The target is a carrier domain-containing protein from Oleiagrimonas sp. MCCC 1A03011.

Target sequence: MENIREDDKFFELGVSSLTIIELQLAIEEELGVSVPTSELMRLQTMKEWIEAYGDRASQEAARSAMVPPRI

Starting binder sequence: PSLKEKKKEKIKKIIRMILIKLKEMRKYLKKRQNKKIEKLAKQFASEVKSPEGLEIALDIVRDILRKNRDNIDVKVFLDIYLDLLFELLRKLQQ

Predicted starting complex, target first:
């Protein structure tokens, strides 16, 4: 499982168009972060997906830390 | 490790787990495809004629999948439909 490299291309790992959407939804559910589908389908590798989501997850965490407690 | 690195490792773990699970599911979806489902998917895709329409169609697909996570027949249709939509998106982005 941890042997999958970040620069491995998704199609070599068995990714279909449906898989891309399922990944998008699963990551959104787990992290509360969304990347536009059109952006994700331009990406070819796990590394690119990790960076796209990682940058947005950091932005969401920073924004949440600046927001008052739950109302 | 930074908060950014921790989030990256979590995303990596999610992607690996999902890819393993979906590799097996893809075989089942391909076996259930038929010409009726393909024709319907092509009809729906033919109505998408602009970048804005494509974004709307993708939003609708996400909603359908979210509400039908365990419905194999819905996933068979979406598998075909999304291949057509992604092909359209690639052409529009050129």
């Amino acid at each position: 499982m941890e042997n999958i490299r970040e620069d491995d291309k998704f199609f070599e790992l068995g990714v279909s168009s449906l898989t891309i959407i399922e990944l998008q939804l699963a990551i959104e559910e787990e992290l509360g972060v969304s990347v536009p589908t059109s952006e994700l389908m331009r990406l070819q590798t796990m590394k690119e997906w990790i960076e796209a989501y990682g940058d947005r997850a950091s932005q969401e965490a920073a924004r949440s830390a600046m927001v008052p407690p739950r109302i | 490790p930074s908060l950014k690195e921790k989030k990256k490792e979590k995303i990596k773990k999610i992607i690996r787990m999902i890819l393993i699970k979906l590799k097996e599911m893809r075989k089942y979806l391909k076996k259930r495809q038929n010409k009726k489902i393909e024709k319907l998917a092509k009809q729906f895709a033919s109505e998408v004629k602009s970048p804005e329409g494509l974004e709307i169609a993708l939003d609708i697909v996400r909603d359908i999948l979210r509400k039908n996570r365990d419905n194999i027949d819905v996933k068979v249709f979406l598998d075909i439909y999304l291949d057509l939509l992604f092909e359209l998106l690639r052409k529009l982005q050129q």

All structures and effects described here are computed, not measured, and real binding may differ.

The first mutant, L82F+D83I, is predicted to be neutral. In the binder's fourth helix, Phe82 trades leucine's contact with target Leu18 for target Ile20, Thr37 and Met41, while Ile83 cannot make the aspartate's hydrogen bond to target Ser17. The gain and loss may cancel. The starting design remains the template, the best design so far, on which each mutant is built.

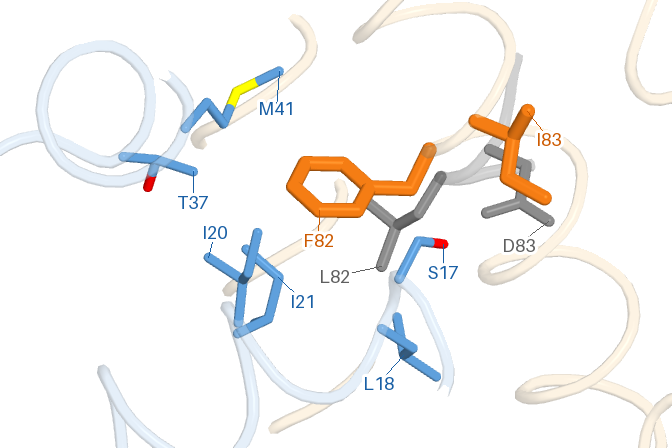
L82F+D83I near target Ser17, Leu18, Ile20 and Met41, with old side chains in gray, new ones in orange and target residues in blue. Each close-up shows one of several predicted models, with close polar atoms joined by dashes; some don't hold up in repeat predictions, and the text doesn't count them.

With I15V+I18F, predicted binding is unchanged. Both positions lie in the binder's first helix. The shorter Val15 keeps target Phe10, Leu23 and Met46 but no longer reaches Ile27 or Trp49. Phe18 adds target Glu22 to its existing neighbors, Leu23 and Ala26.

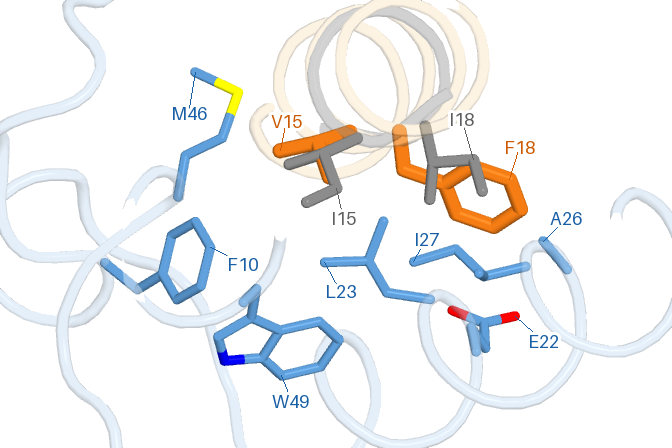
I15V+I18F with target Phe10, Glu22, Leu23, Ile27 and Trp49.

I15M+D83Y also leaves predicted affinity where it was. Flexible, nonpolar Met15 fits against the same hydrophobic target residues as isoleucine. Tyr83 gives up the hydrogen bond to target Ser17, which suggests again that this bond is dispensable.

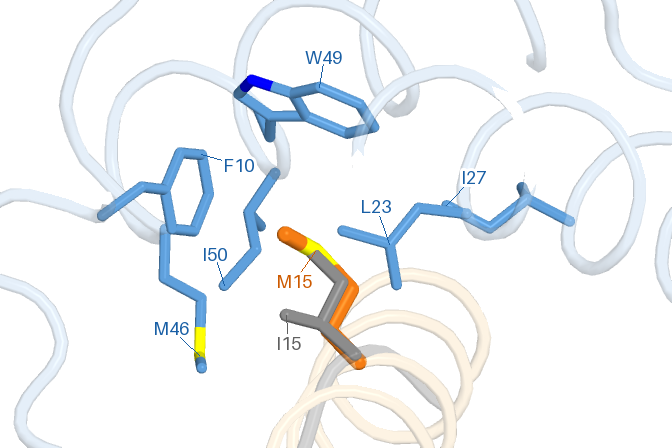
I15M among target Phe10, Leu23, Ile27, Met46 and Trp49.

K8L+I18V is predicted to be neutral. In the first helix, Leu8 rests against target Ile50 as the lysine did, and the smaller Val18 keeps target Leu23 but loses Ala26. Position 18 seems to accept nonpolar side chains of quite different sizes.

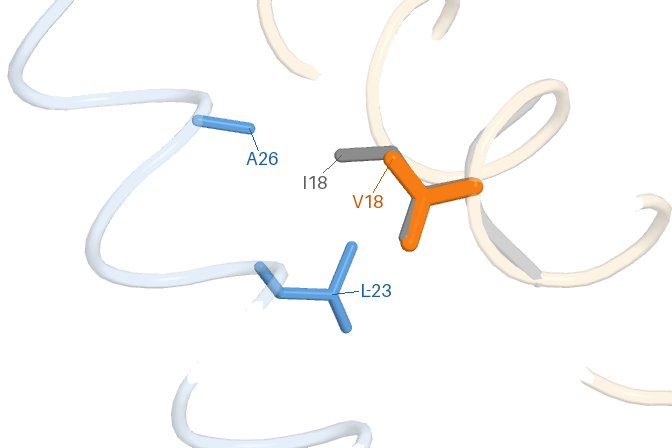
I18V beside target Leu23 and Ala26.

For I11V+L22F, predicted affinity increases greatly. Val11, though smaller than isoleucine, keeps target Leu31, Ile50 and Tyr53 and gains Ile27. Farther along the first helix, Phe22 keeps target Thr19 and exchanges Glu22 for the loop residues Gly14 and Val15. The valine may let the helix settle more snugly while the flat ring covers the loop, but their contributions cannot be separated. This mutant becomes the template.

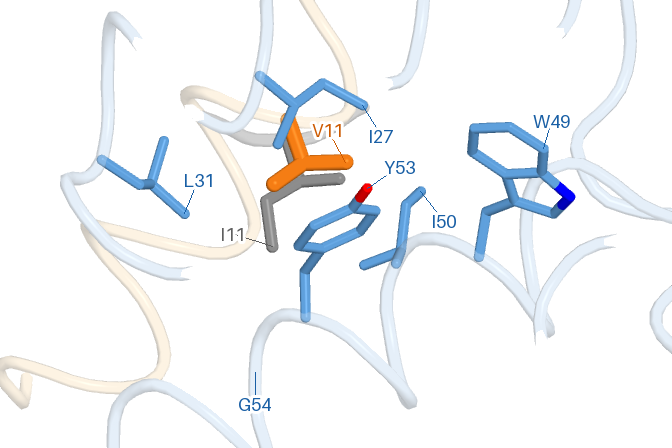
I11V surrounded by target Ile27, Leu31, Ile50 and Tyr53.

D79E+F86N is predicted to impair binding. In the fourth helix, Phe86 covers target Ser17, Ile20, Ile21, Thr37 and Met41, and the small, polar asparagine retains only Met41. Glu79 reaches farther than aspartate, hydrogen bonding to target Ser16 and lying against Leu18. That gain may be too little to replace the ring's hydrophobic packing.

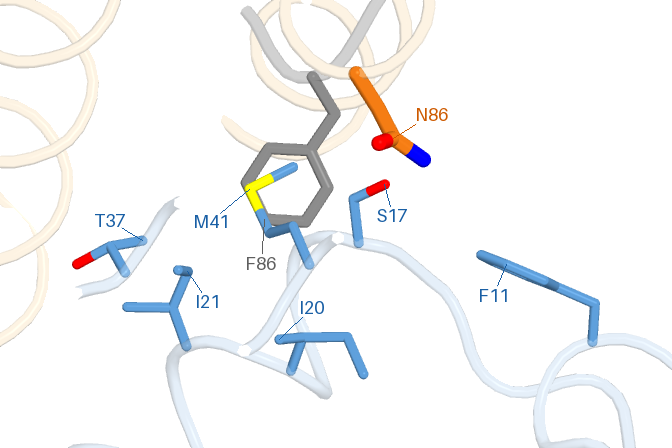
F86N with target Ser17, Ile20, Ile21, Thr37 and Met41.

With L65T+K75F, the modelled interaction is about as strong as the template's. Thr65, in the third helix, keeps target Ile21 and Leu25 but loses Leu18. Phe75, in the fourth, meets that same leucine in place of the lysine's salt bridge to target Glu22, so one position may cover what the other exposes.

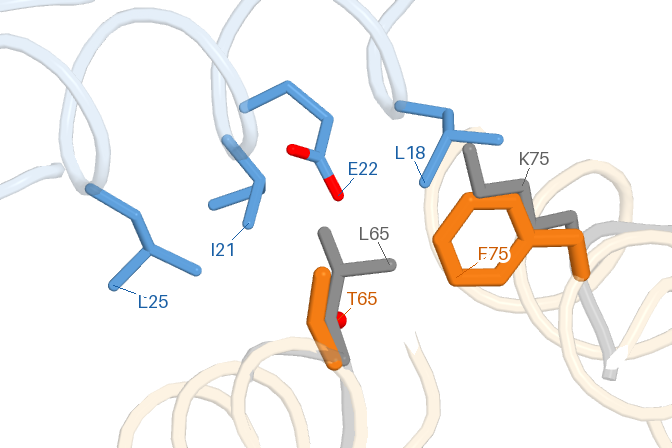
L65T+K75F near target Leu18, Ile21, Glu22 and Leu25.

Predicted binding is reduced by L19F+R66Y. In the first helix, Phe19 keeps leucine's contacts with target Ile4, Phe10 and Val15 and adds Leu13. In the third, Tyr66 only grazes target Leu25, against which the arginine lay. The looser contact or the loss of positive charge near an acidic surface could be responsible, as could crowding at position 19.

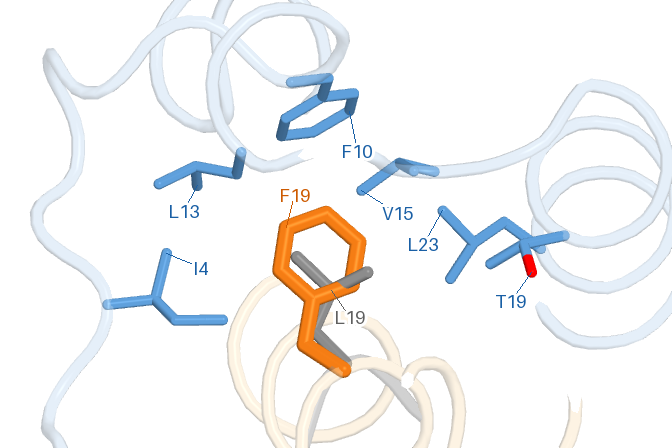
L19F among target Ile4, Phe10, Leu13 and Val15.

The modelled interaction gets weaker with F22Q+F86Y. Gln22 keeps target Thr19 but leaves Gly14 and Val15. Tyr86 keeps target Met41 and finds Phe11, losing Ser17, Ile20, Ile21 and Thr37, perhaps because its hydroxyl is awkward to bury there. Both mutations add polarity where a phenylalanine covered the target.

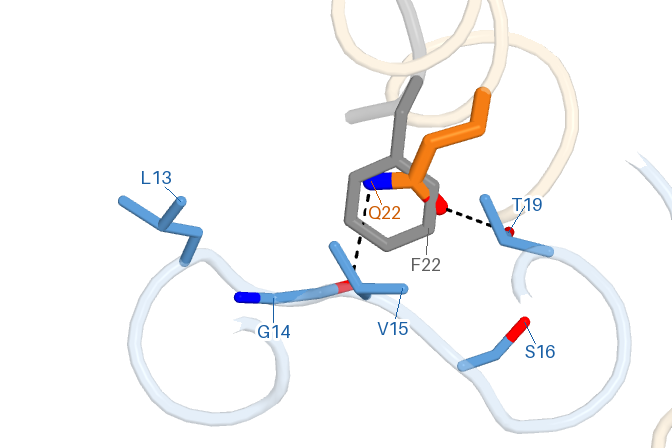
F22Q beside target Gly14, Val15 and Thr19.

R66Q+L89I is predicted to be deleterious. Gln66 still lies against target Leu25 but carries no charge. In the fourth helix, Ile89 keeps target Met41 and loses Ser38, possibly because it branches closer to the backbone than leucine does. Either change could account for the decline.

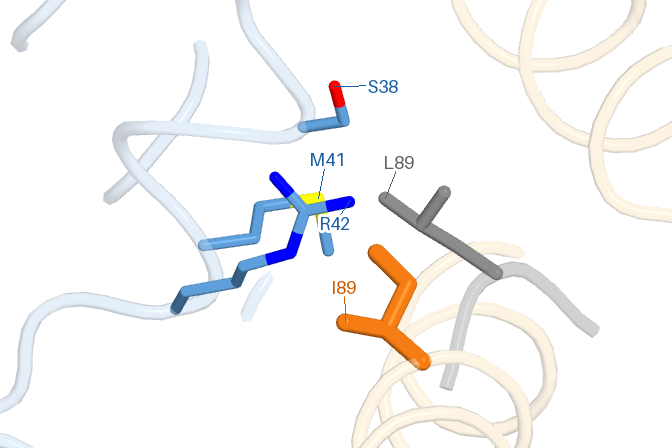
L89I near target Ser38, Met41 and Arg42.

For L82K+F86V, predicted affinity decreases sharply. The binder can no longer be placed reliably on the target, so the new contacts are unknown. In the template, Leu82 and Phe86 together cover the patch around target Leu18, Ile20 and Ile21. Putting a charge there while shrinking the neighboring side chain probably disrupts this hydrophobic anchor.

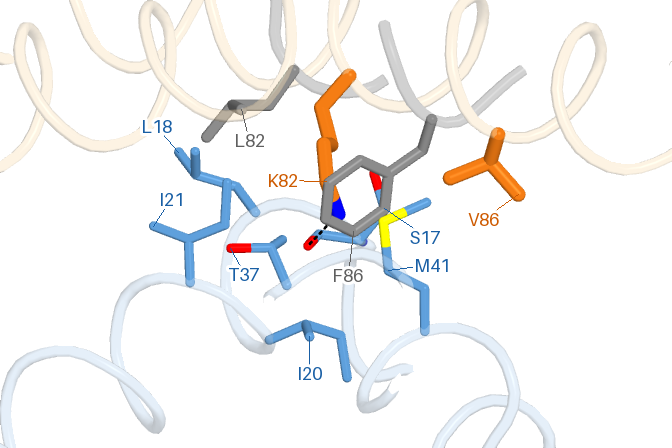
L82K+F86V with target Ser17, Leu18, Ile20, Ile21 and Met41.

L19V+R69H is predicted to impair binding. Val19 keeps target Ile4 and Val15 and gains Leu13, but loses Phe10. In the loop after the binder's third helix, the shorter, largely uncharged His69 forfeits the salt bridge to target Glu29. Both losses are plausible causes.

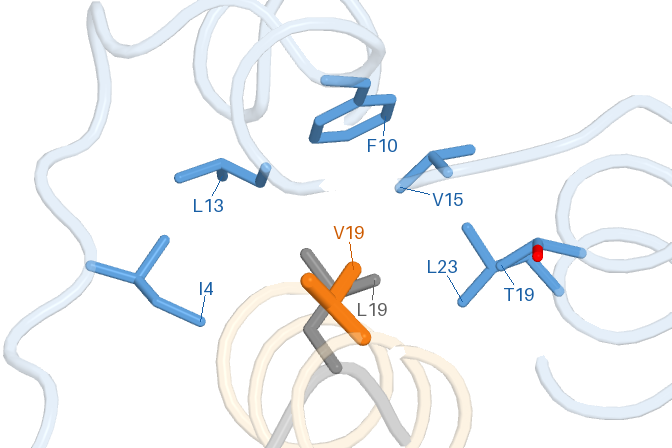
L19V near target Ile4, Phe10, Leu13 and Val15.

With R26Q+F86N, predicted binding is unchanged. Asn86 again retains only target Met41. In the first helix, Gln26 keeps the arginine's hydrogen bond to the backbone of target Gly14, adds bonds to Ser16 and Thr19, and touches Val15. Since F86N fared worse alongside D79E, this polar network may be compensating for the missing ring, although R26Q is not tested alone.

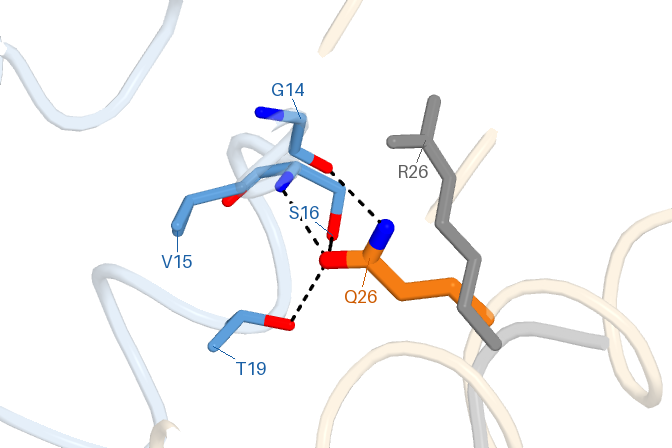
R26Q with target Gly14, Val15, Ser16 and Thr19.

Predicted affinity decreases with E55D+R66L. In the third helix, Asp55 gains a hydrogen bond to target Ser38 and Leu66 keeps the contact with target Leu25, so these contacts do not explain the result. Each mutant that replaces Arg66 fares worse, hinting that its charge matters near target Glu28 and Glu29, though each carries another mutation too.

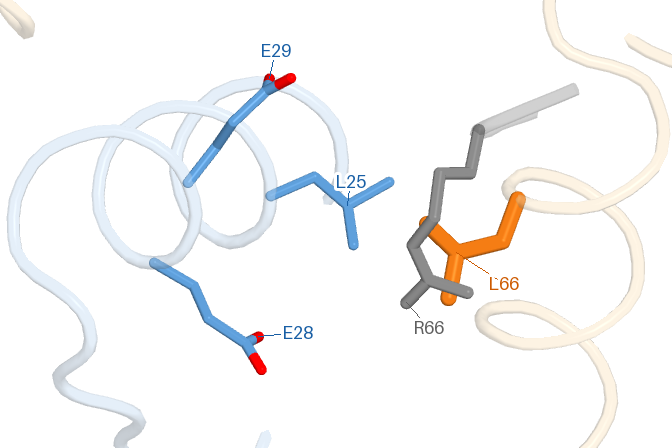
R66L beside target Leu25, Glu28 and Glu29.

The modelled interaction gets weaker with R62Y+D83L. In the third helix, Tyr62 keeps target Leu25 and gains Gln24, but hydrogen bonds to target Glu28 instead of Thr37. Leu83 loses the bond to target Ser17. Earlier mutants tolerate that loss, making the replacement of the long, charged Arg62 the likelier cause.

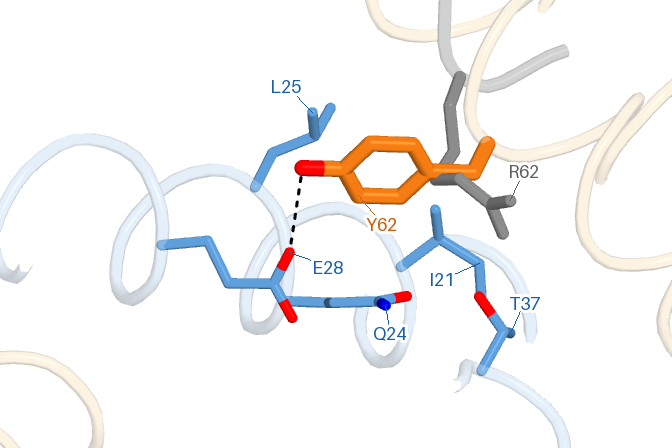
R62Y near target Gln24, Leu25, Glu28 and Thr37.

K75H+D79V is predicted to be deleterious. His75 exchanges the salt bridge to target Glu22 for contact with Leu18. Val79 also meets that leucine, and its backbone hydrogen bonds to target Ser17. These contacts offer no clear explanation, though at the distant end of the interface binder Lys10 loses its salt bridge to target Glu30.

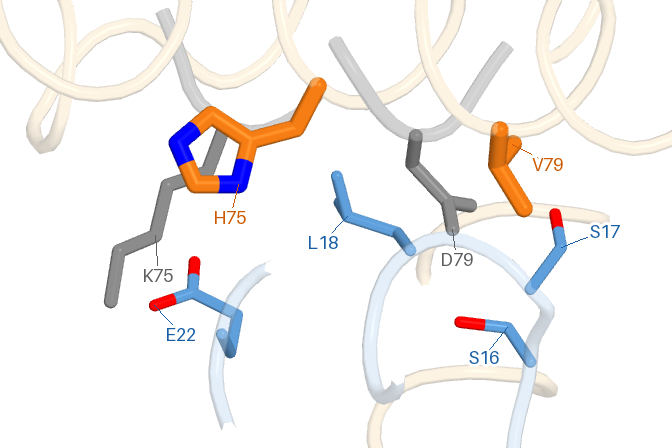
K75H+D79V with target Ser16, Ser17, Leu18 and Glu22.

K23A+K75L is predicted to improve binding. In the first helix, Lys23 only brushes target Leu13, whereas the compact Ala23 sits against Phe10. Leu75 gives up the salt bridge to target Glu22 and lies against Leu18. Elsewhere, binder Arg16 gains a salt bridge to target Asp7, while binder Lys10 loses its own to target Glu30. Phenylalanine and histidine at position 75 also reach target Leu18 without a net gain, so the benefit may come from leucine's particular fit, from Ala23, or from both. This mutant becomes the template.

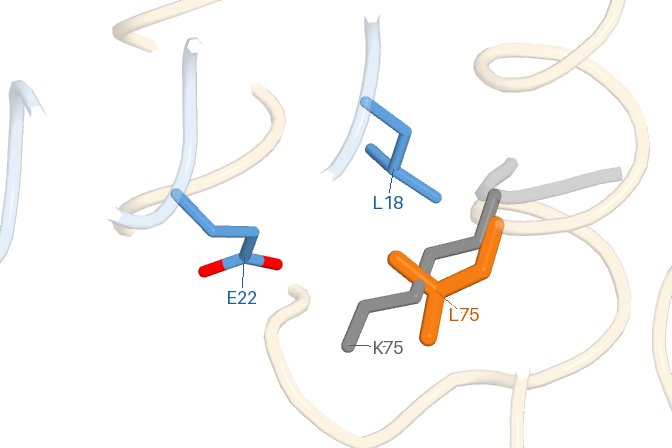
K75L beside target Leu18 and Glu22.

Predicted binding is reduced with K12Q+I15F. In the first helix, Gln12 keeps the lysine's contacts with target Met46 and Ile50. Phe15 keeps target Leu23, Met46 and Trp49, exchanging Phe11 for Phe10 and Ile27. Valine and methionine were tolerated here in the starting design, so the rigid ring may be too bulky, though the charge lost at position 12 could also matter.

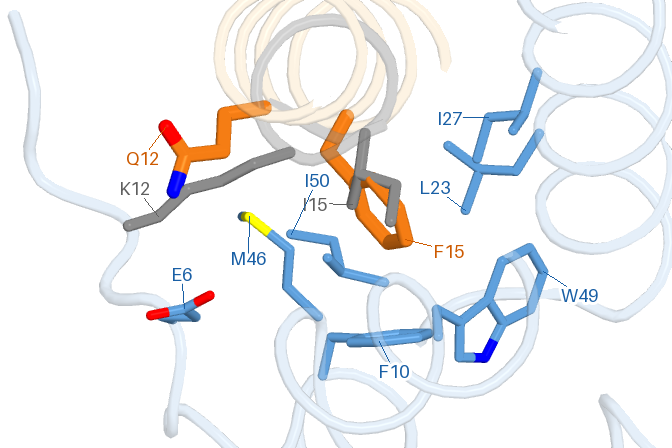
K12Q+I15F among target Phe10, Leu23, Ile27, Met46, Trp49 and Ile50.

With I20P+M25Q, the modelled interaction gets much weaker. Pro20 touches target Met1 instead of Phe10, and binder Ile15 loses target Phe11 and Leu23. Met25 has no stable target contact, and Gln25 only skims target Leu18 and Glu22. Proline lacks the backbone NH needed for helical hydrogen bonding, so it probably distorts the first helix.

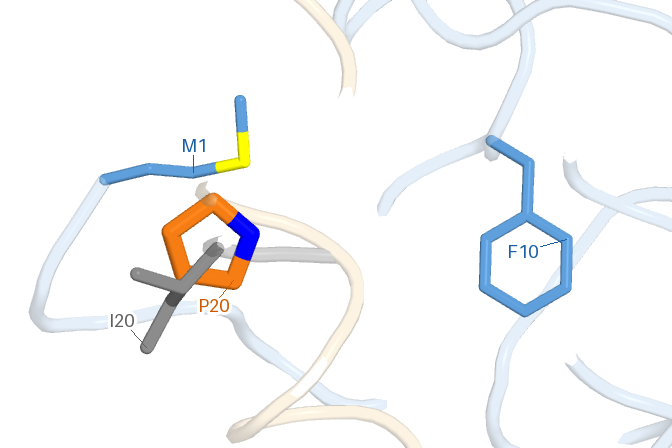
I20P with target Met1 and Phe10.

The best design overall is the last template, which carries I11V+L22F+K23A+K75L. Its interface is modelled with confidence, and its predicted binding is greatly improved over the start.

Final binder sequence: PSLKEKKKEKVKKIIRMILIKFAEMRKYLKKRQNKKIEKLAKQFASEVKSPEGLEIALDIVRDILRKNRDNIDVLVFLDIYLDLLFELLRKLQQ

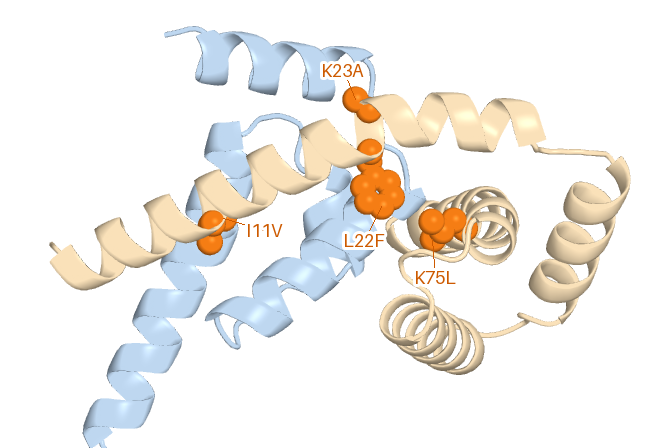
The final complex, with the target in pale blue, the binder in pale orange and the side chains that differ from the start as orange spheres.

The predictions favor a binder that covers two hydrophobic regions of this target, with the caveat that every mutation is assessed as part of a pair. The binder's first helix covers the region around target Phe10, Leu23, Ile27, Met46 and Ile50. It does best with compact Val11 and Ala23, medium-sized nonpolar side chains at 15 and 19, and Phe22, which ends up against target Leu18 and Glu22. Position 18 accepts several nonpolar sizes. The third and fourth helices cover target Leu18, Ile21, Leu25 and Met41, favoring leucine at 65, 75 and 89, leucine or phenylalanine at 82, and phenylalanine at 86.

Beside that second region, the predictions favor keeping binder Arg62, Arg66 and Arg69, whose long side chains can lie along target Leu25 or pair with nearby glutamates. Glutamine at binder position 26 may suit the target loop from Gly14 to Ser16, while the hydrogen bond from binder Asp83 appears optional. The changes to avoid are proline within the first helix, a charge at 82 combined with a small side chain at 86, and probably a bulky ring at 15 or polar replacements for Phe22 and Phe86 without compensating contacts.